Nanobody variants against a DNA-binding protein from Actinomycetes

Target, an Actinomycetes DNA-binding protein (possibly a single domain): MTTTVIARKWHTTAEVAQMLGYGLSKTKMLVLTGEIRSIKDGRNRRILPRWVDEYVERLAREAEEQWSA

Starting nanobody, numbered sequentially rather than by an antibody scheme: DVQLVESGGGLVQAGGSLRLSCAASGFTFSNYNMYWGRQAPGKGREWVSGISDDSDLTAYASSVKGRFTISRDNAKNTLYLQMNNLKPEDTALYYCAKSLRSGTDQYQGFGGNYWGQGTQVTVSS

In silico complex, binder last:
């Protein structure tokens, strides 16, 4: 069996909510305020995987800085 | 100069409804995300709701979800907040704000000189 993993280029806001374990309302707020970056492609809002990673990494850095205080 | 002028506030009994308006001028309204915020006595500023430039995305604070509806009319440069089933804890100065940058630009919050003076909403029991 050969498995080809096709990485999704974009995520929807609902998919990002599932990825983060958040409610949809919280995730929509994060997207609207720019905490999680997005673009519009016609009528579709798209979120790159790395923009989700950047959000998570920012939260992790903030937590680690509190530990070193 | 950017101007945001809120109206529609007032005194209302619990369970009542109000519709807030925010008249915008001094920028291309249709290019910016818009927000409603509020500040109650003795509390910090609270984000209430937001709407994207073309209305494809709306979001609400959990305390108002299901009761408040944000909308915009880009032809009239006006932002709205329909508030239903009002509660005493909704008492606050309500203000609108625009995003710092057009579209999906970097987060900057409500910042600087691009929010209005606010309209008072008072909900009596």
């Amino acid at each position: 069996m050969t498995t080809t993993v096709i990485a999704r280029k974009w995520h929807t806001t609902a998919e990002v909510a599932q990825m983060l374990g958040y409610g949809l309302s919280k995730t929509k707020m994060l997207v609207l305020t720019g905490e999680i970056r997005s673009i519009k492609d016609g009528r579709n809002r798209r979120i790159l995987p790395r923009w989700v990673d950047e959000y998570v990494e920012r939260l992790a850095r903030e937590a680690e800085e509190q530990w070193s205080a | 100069d950017v101007q945001l002028v809120e109206s529609g506030g007032g005194l209302v009994q619990a369970g009542g409804s109000l519709r807030l308006s925010c008249a915008a001028s001094g920028f291309t309204f249709s290019n910016y995300n818009m927000y409603w915020g509020r500040q109650a006595p003795g509390k910090g500023r609270e984000w209430v709701s937001g709407i994207s430039d073309d209305s494809d995305l709306t979001a609400y604070a959990s305390s108002v979800k299901g009761r408040f509806t944000i909308s915009r009319d880009n032809a009239k440069n006006t932002l709205y907040l329909q508030m239903n089933n009002l509660k005493p804890e909704d008492t606050a100065l309500y203000y609108c704000a625009k995003s710092l940058r057009s579209g999906t630009d970097q987060y900057q919050g409500f910042g600087g000189n691009y929010w209005g003076q606010g309209t008072q909403v008072t909900v009596s029991s």

Every structure and every effect on binding described here is a computed prediction, not a measurement.

Trial 1 makes N33->W + D56->E + Y107->L in the starting nanobody, which serves as the reference. Binder N33 lies against target L32 and hydrogen-bonds to its backbone, D56 forms salt bridges with target K40 and R45, and Y107 covers target T33, G34 and E35. The variant is predicted to behave as a compromised binder. It has no reliable placement on the target, so no particular contact can be blamed.

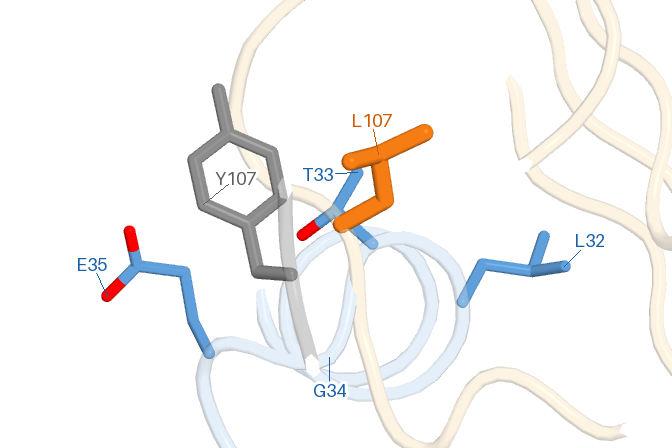
Y107->L, overlaid on the reference pose near target L32, T33, G34 and E35, with the old side chain gray, the new one orange and target residues blue. Here and below, any dashes link polar atoms that lie close in one sampled model; only those that persist from model to model count as bonds in the text.

Trial 2 is D54->N + A59->V + Y107->R. In the binder's CDR2, D54 pairs with target K40 and A59 rests on the helical target residues K28 and M29, while Y107 in CDR3 spans target T33 to E35. With these mutations in the sequence, affinity is expected to be lower. The binding mode is uncertain, but lost charge or crowding at the helix could contribute.

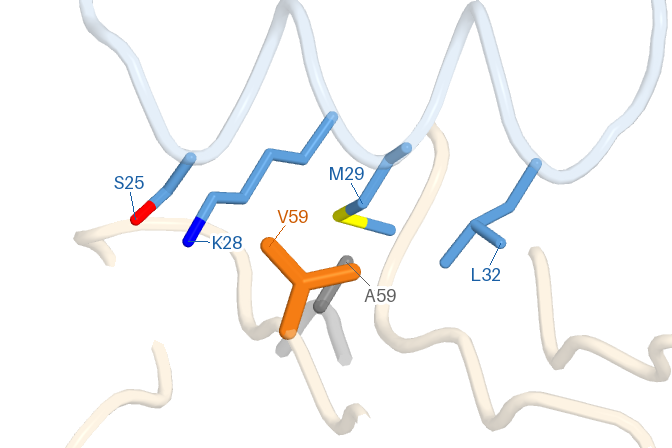
A59->V beside target S25, K28, M29 and L32.

Trial 3 makes the single mutation D53->Y, replacing a CDR2 aspartate that forms a salt bridge with target K40. Against the reference, predicted binding gives a large advantage to the variant, which becomes the new reference. Y53 packs against K40 and the nanobody shifts. Framework W47 reaches target T33, and CDR3 Q106 meets target I39 and pairs its backbone with that of K40. In exchange, binder N33 loses its hydrogen bond, D56 its packing with target K40, and L57 its contact with target V31. Since binder D54 and D56 already balance the lysine's charge, a tyrosine along its hydrocarbon stem may be worth more than another acid.

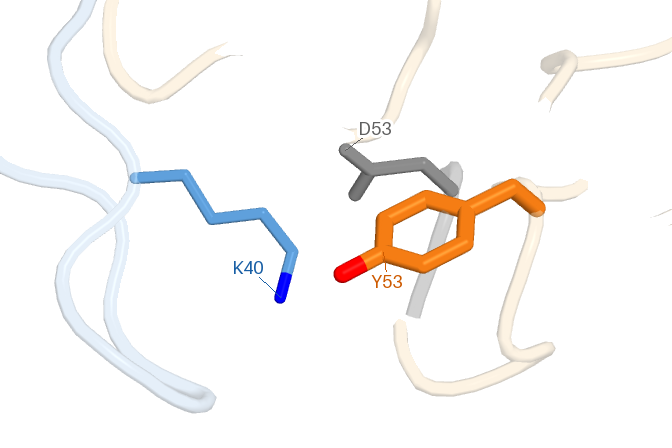
D53->Y next to target K40.

Trial 4 tests Y35->M + L57->W + Q106->L. Binder Y35, in CDR1, contacts target L32 and T33 and hydrogen-bonds to the L32 backbone. L57 sits among target K28, L32 and R45, and Q106 runs beside target I39 and K40. What the mutations produce is weaker predicted binding. M35 keeps only the T33 contact, W57 leaves L32 while reaching target T13 and V31, and L106 retains the glutamine's contacts. A looser hold on target L32 is a plausible cause.

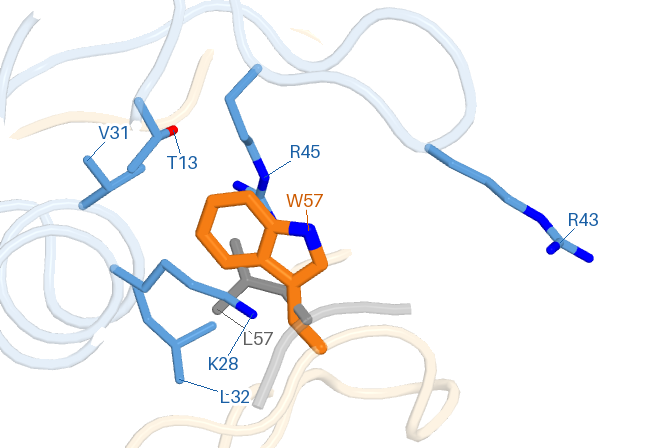
L57->W among target T13, K28, V31, L32 and R45.

Trial 5 changes only G109->N, at a CDR3 glycine that just grazes target T33 and G34. The modelled interaction with the target suffers badly, and no dependable bound structure emerges. Because this mutation stands alone, the loss belongs to it. The loop probably needs either glycine's small size or its unusual backbone freedom here.

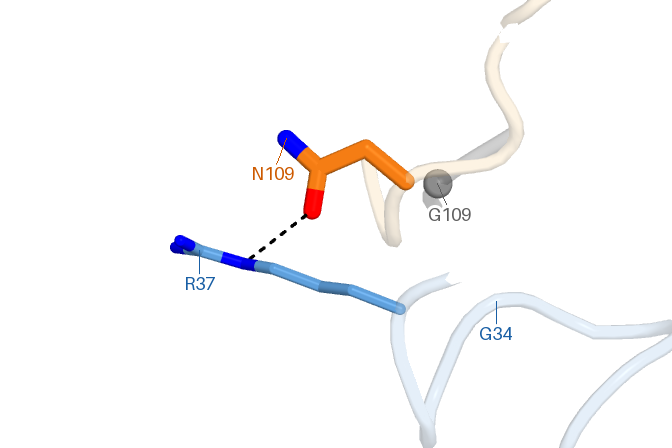
G109->N near target G34 and R37.

Trial 6 combines Y35->H + L57->I + Y107->N. Binder Y35 and L57 both contact target L32, and Y107, in the shifted pose, leans on target R37 and hydrogen-bonds to it. In this mutant, computed target binding is greatly diminished. Its contacts cannot be assigned, although the shorter histidine and asparagine may fail to reach the tyrosines' hydrogen-bond partners.

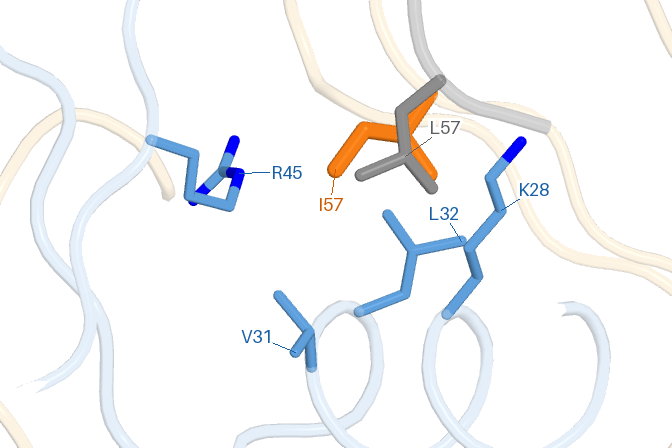
L57->I with target K28, V31, L32 and R45.

Trial 7 introduces Y53->L + Y107->L + G109->L. The two binder tyrosines lie against target K40 and R37, respectively, and the glycine skims target T33 and G34. The variant behaves in the prediction as a severely compromised binder, with no well-defined position on the target. Given trial 5, losing the glycine might be enough, so little can be concluded about the tyrosines.

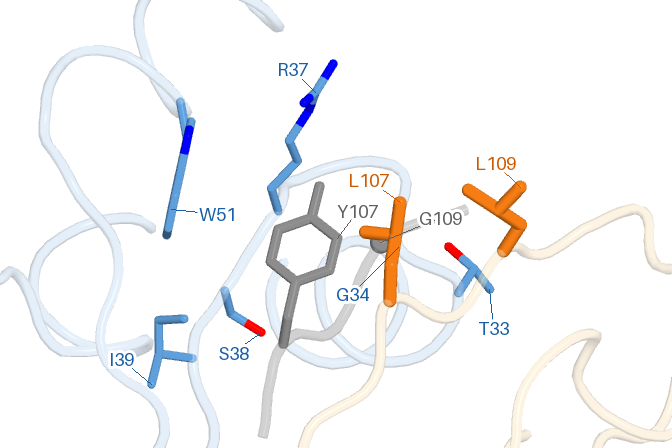
Y107->L + G109->L, overlaid on the reference pose near target T33, G34, R37, S38, I39 and W51.

Trial 8 makes D56->E + A59->Q + Q108->Y. Binder D56 bridges target K40 and R45, A59 faces target K28 and M29, and Q108 shares a backbone hydrogen bond with target S38. Once these mutations are in place, predicted affinity is far lower. No trustworthy pose is available, but every replacement is larger than the original, which suggests crowding.

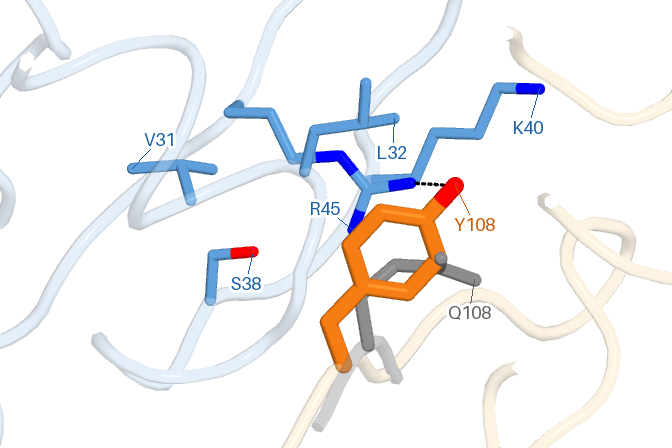
Q108->Y near target V31, L32, S38, K40 and R45.

Trial 9 is S52->Y + Q106->W + G109->N. Binder S52 lightly brushes target L32 and R45, Q106 follows the target strand at I39 and K40, and G109 lies by target T33 and G34. The computed comparison gives a large advantage to the reference. The variant's geometry is unresolved, and since G109->N is damaging alone, the two aromatic substitutions cannot be judged.

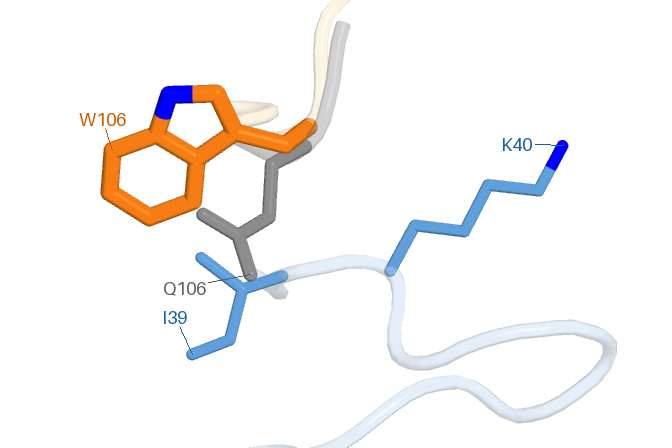
Q106->W beside target I39 and K40.

Trial 10 tests Y35->F + Y107->R + F110->S. Binder Y35 hydrogen-bonds to the target L32 backbone and Y107 to target R37, while F110 pairs its backbone with that of target G34. The predicted result is weaker binding. F35 contacts target M29, L32 and T33 but has no hydroxyl to donate a hydrogen bond. R107 scarcely meets R37, perhaps through charge repulsion, and S110 bonds to the T33 backbone instead. Binder N33 and Y53 also lose their packing and Q106 its backbone bond, so the loosening appears widespread.

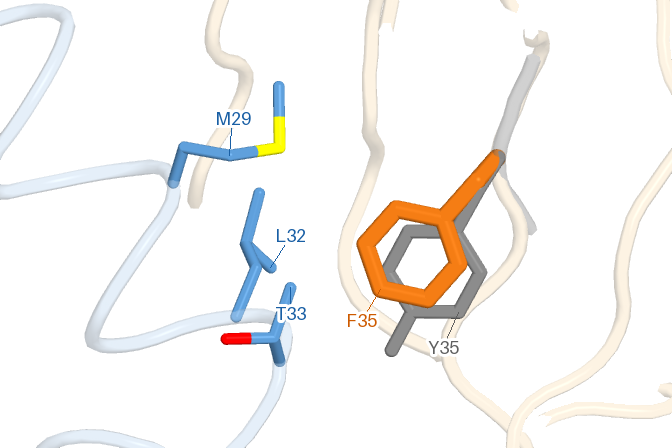
Y35->F against target M29, L32 and T33.

Trial 11 combines Y53->W + G103->W + F110->T. Binder Y53 rests on target K40, G103 has no lasting target contact, and F110 makes the backbone bond to target G34. The interaction is predicted to suffer greatly. Without a credible model of the complex, the contacts offer no explanation.

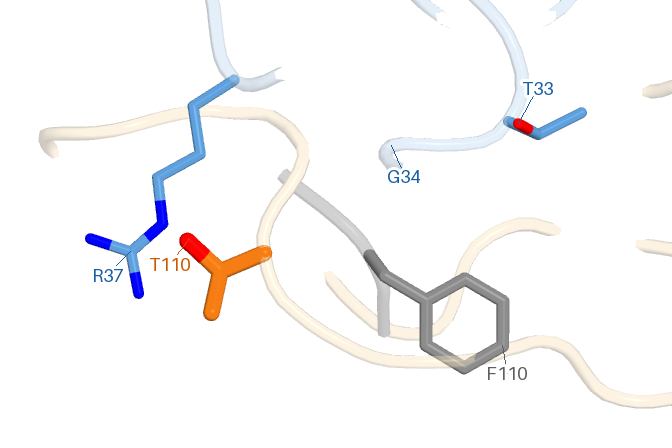
F110->T near target T33, G34 and R37.

Trial 12 introduces S52->A + D56->G + F110->V. Binder S52 is at the fringe of target L32 and R45, D56 pairs with target K40 and R45, and F110 adjoins target G34. The mutant's modelled binding is sharply diminished, and its pose is undetermined. Glycine cannot make the aspartate's salt bridges, which is one likely cost.

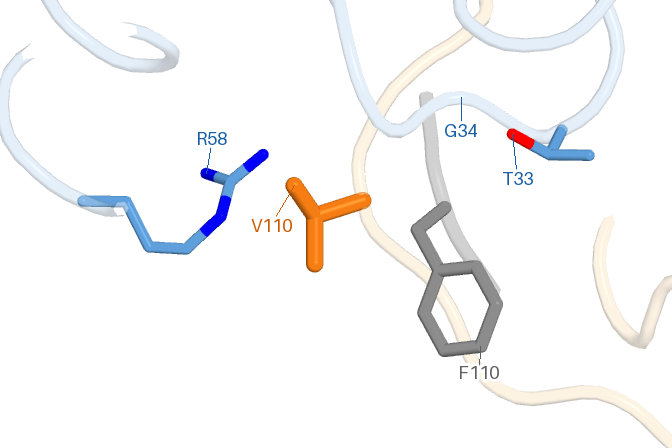
F110->V near target T33, G34 and R58.

Trial 13 makes L57->M + S99->D + Q108->T. Binder L57 touches target K28, L32 and R45, S99 has no stable partner on the target, and Q108 bonds to the target S38 backbone. The variant is predicted to behave much like the reference, and is not carried forward. M57 trades L32 for target V31, D99 grazes target L32 and T33, and T108 keeps the backbone bond. Binder N33 regains its hydrogen bond and Y107 reaches target W51, while Q106 loses target I39. Gains and losses appear to cancel.

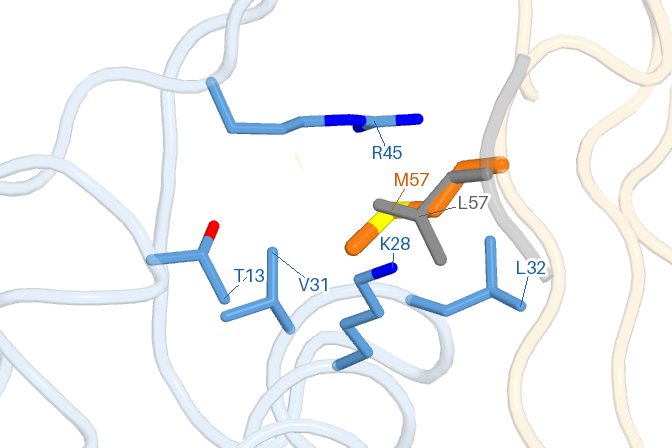
L57->M among target T13, K28, V31, L32 and R45.

Trial 14 is D56->E + G103->D + Q108->H. It alters the binder acid that engages target K40 and R45, a glycine without steady contact, and the backbone partner of target S38. With these mutations present, affinity is expected to be much lower. The bound arrangement is unclear. Glutamate at 56 also accompanies the losses in trials 1 and 8, hinting that length matters as well as charge.

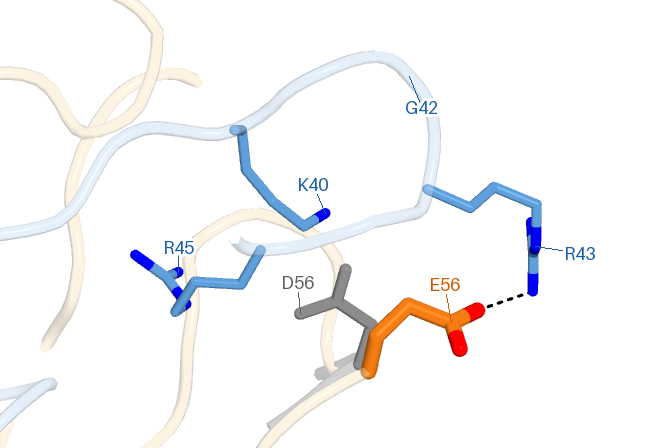
D56->E beside target K40, G42, R43 and R45.

Trial 15 tests I51->V + L57->M + Q106->Y. Binder I51 only brushes target L32, L57 sits among target K28, L32 and R45, and Q106 contacts target I39 and the K40 backbone. Predicted binding gives the advantage to the variant, and all three mutations pass into the reference. V51 and M57 keep their predecessors' partners, while Y106 retains the backbone bond and spreads over target I39, K40 and D41. The broader ring or the more flexible methionine may help, but neither is tested alone.

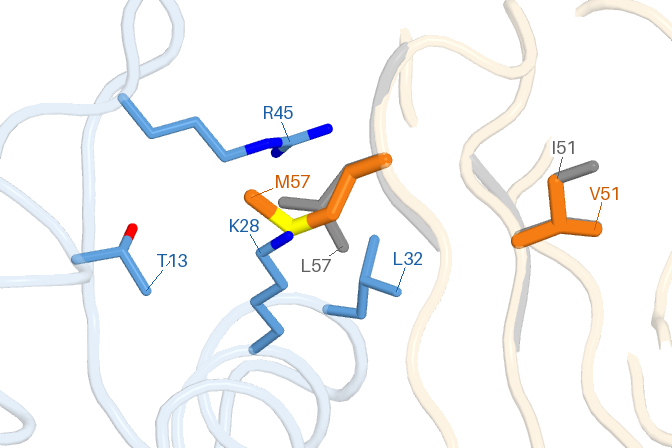
L57->M + I51->V with target T13, K28, L32 and R45.

Trial 16 combines D54->E + M57->V + F110->H. Binder D54 pairs with target K40, M57 lies against target K28, L32 and R45, and F110 bonds to the target G34 backbone. What these mutations produce is far weaker computed binding. E54 keeps its salt bridge, but V57 hardly reaches K28 and H110 only skims target G34 and R37. Although binder Q108 gains contact with R45, Y53 leaves K40, and D56 abandons K40 and R45 for target R43. Valine may be too short for its site, and the longer acid may displace its neighbours.

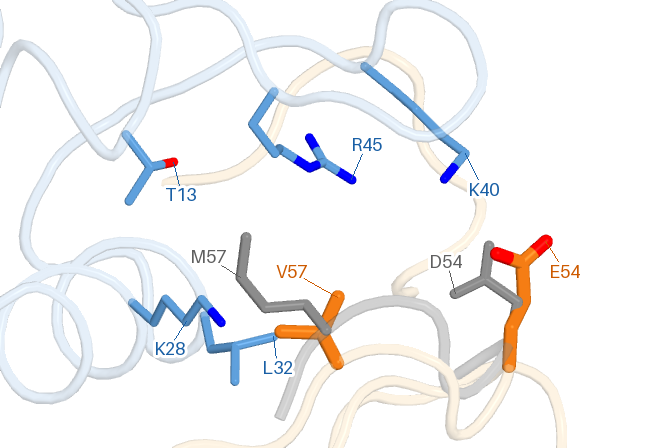
M57->V + D54->E with target T13, K28, L32, K40 and R45.

Trial 17 introduces Y106->Q + F110->R + N113->F, all in CDR3. Y106 covers target I39 to D41, F110 offers only its backbone bond to target G34, and N113 makes no consistent contact. The modelled interaction benefits, and this variant becomes the reference. R110 keeps the backbone bond, packs against target E35 and R58, and forms a salt bridge with E35, while F113 settles on target T33. Q106 still holds I39 and the K40 backbone. The new contacts seem to outweigh both the lost tyrosine packing and the like charge of R58 close to R110.

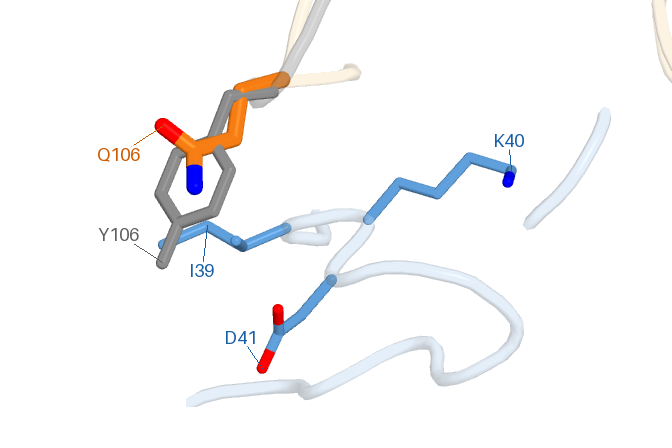
Y106->Q beside target I39, K40 and D41.

Trial 18 makes V51->I + Q108->T + R110->F. Binder V51 grazes target L32, Q108 pairs with the target S38 backbone, and R110 engages target G34, E35 and R58. The mutant's predicted binding is diminished. I51 remains marginal, T108 adds a hydrogen bond to target R45, and F110 keeps only the backbone bond. Losing the arginine's salt bridge and packing is the likeliest cause, in agreement with trial 17.

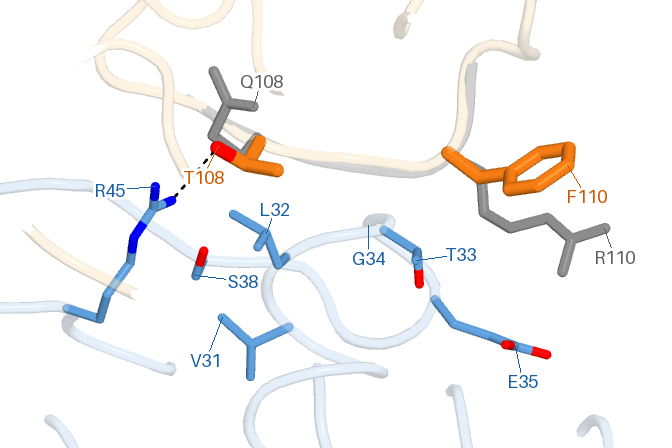
Q108->T + R110->F near target T33, G34, E35, S38 and R45.

Trial 19 is N33->D + Y35->H + D54->E. Binder N33 and Y35 rest on target L32, Y35 also bonds to its backbone, and D54 pairs with target K40. The variant is predicted to be a badly compromised binder. D33 and H35 still pack, but the hydrogen bond is gone, E54 merely brushes target R43, and binder D56 also loses its bridge to K40. New contacts to that lysine from binder Y53, G103 and Q108 apparently fail to compensate.

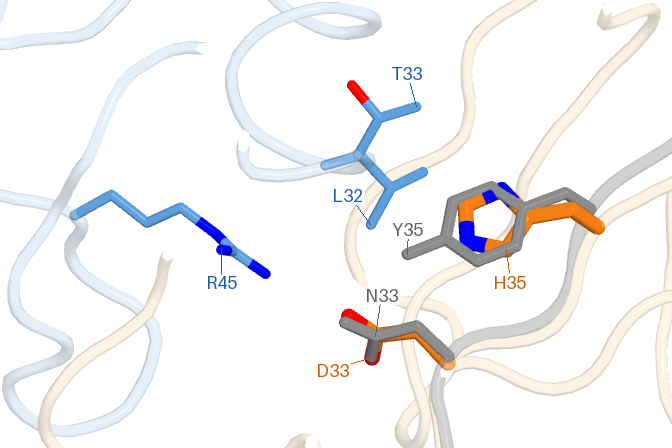
Y35->H + N33->D with target L32, T33 and R45.

The best design is the trial 17 variant, which is predicted to bind far better than the start and differs from it by I51->V + D53->Y + L57->M + F110->R + N113->F.

Its sequence: DVQLVESGGGLVQAGGSLRLSCAASGFTFSNYNMYWGRQAPGKGREWVSGVSYDSDMTAYASSVKGRFTISRDNAKNTLYLQMNNLKPEDTALYYCAKSLRSGTDQYQGRGGFYWGQGTQVTVSS

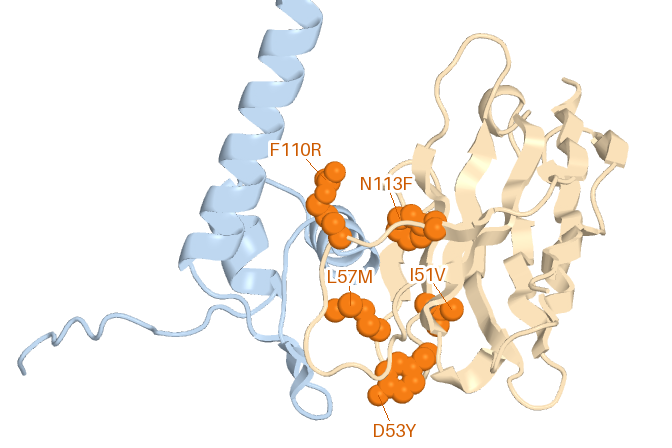
The whole final complex, with the target pale blue, the binder pale orange and side chains that differ from the start as orange spheres.

The predictions favor a binder that covers the target helix from K28 to T33 with mostly nonpolar surface. Binder N33, Y35 and M57 surround target L32, with the Y35 hydroxyl reaching its backbone, while W47, a small A59 and F113 extend the patch. Around target K40 they favor a mixture of charge and packing, with aspartates at binder 54 and 56 and tyrosine at 53, the only gain traced to a single mutation. In CDR3, positions 106, 108 and 110 make backbone hydrogen bonds to target K40, S38 and G34. Glutamine and tyrosine both serve at 106, tyrosine is preferred at 107, and arginine at 110 adds a salt bridge to target E35.

The clearest thing to avoid is replacing binder G109. On evidence from combined mutations only, the predictions also disfavor lengthening or neutralizing the acids at 54 and 56, giving up the tyrosines at 35 and 107, enlarging A59, and placing a beta-branched or very bulky side chain at 57.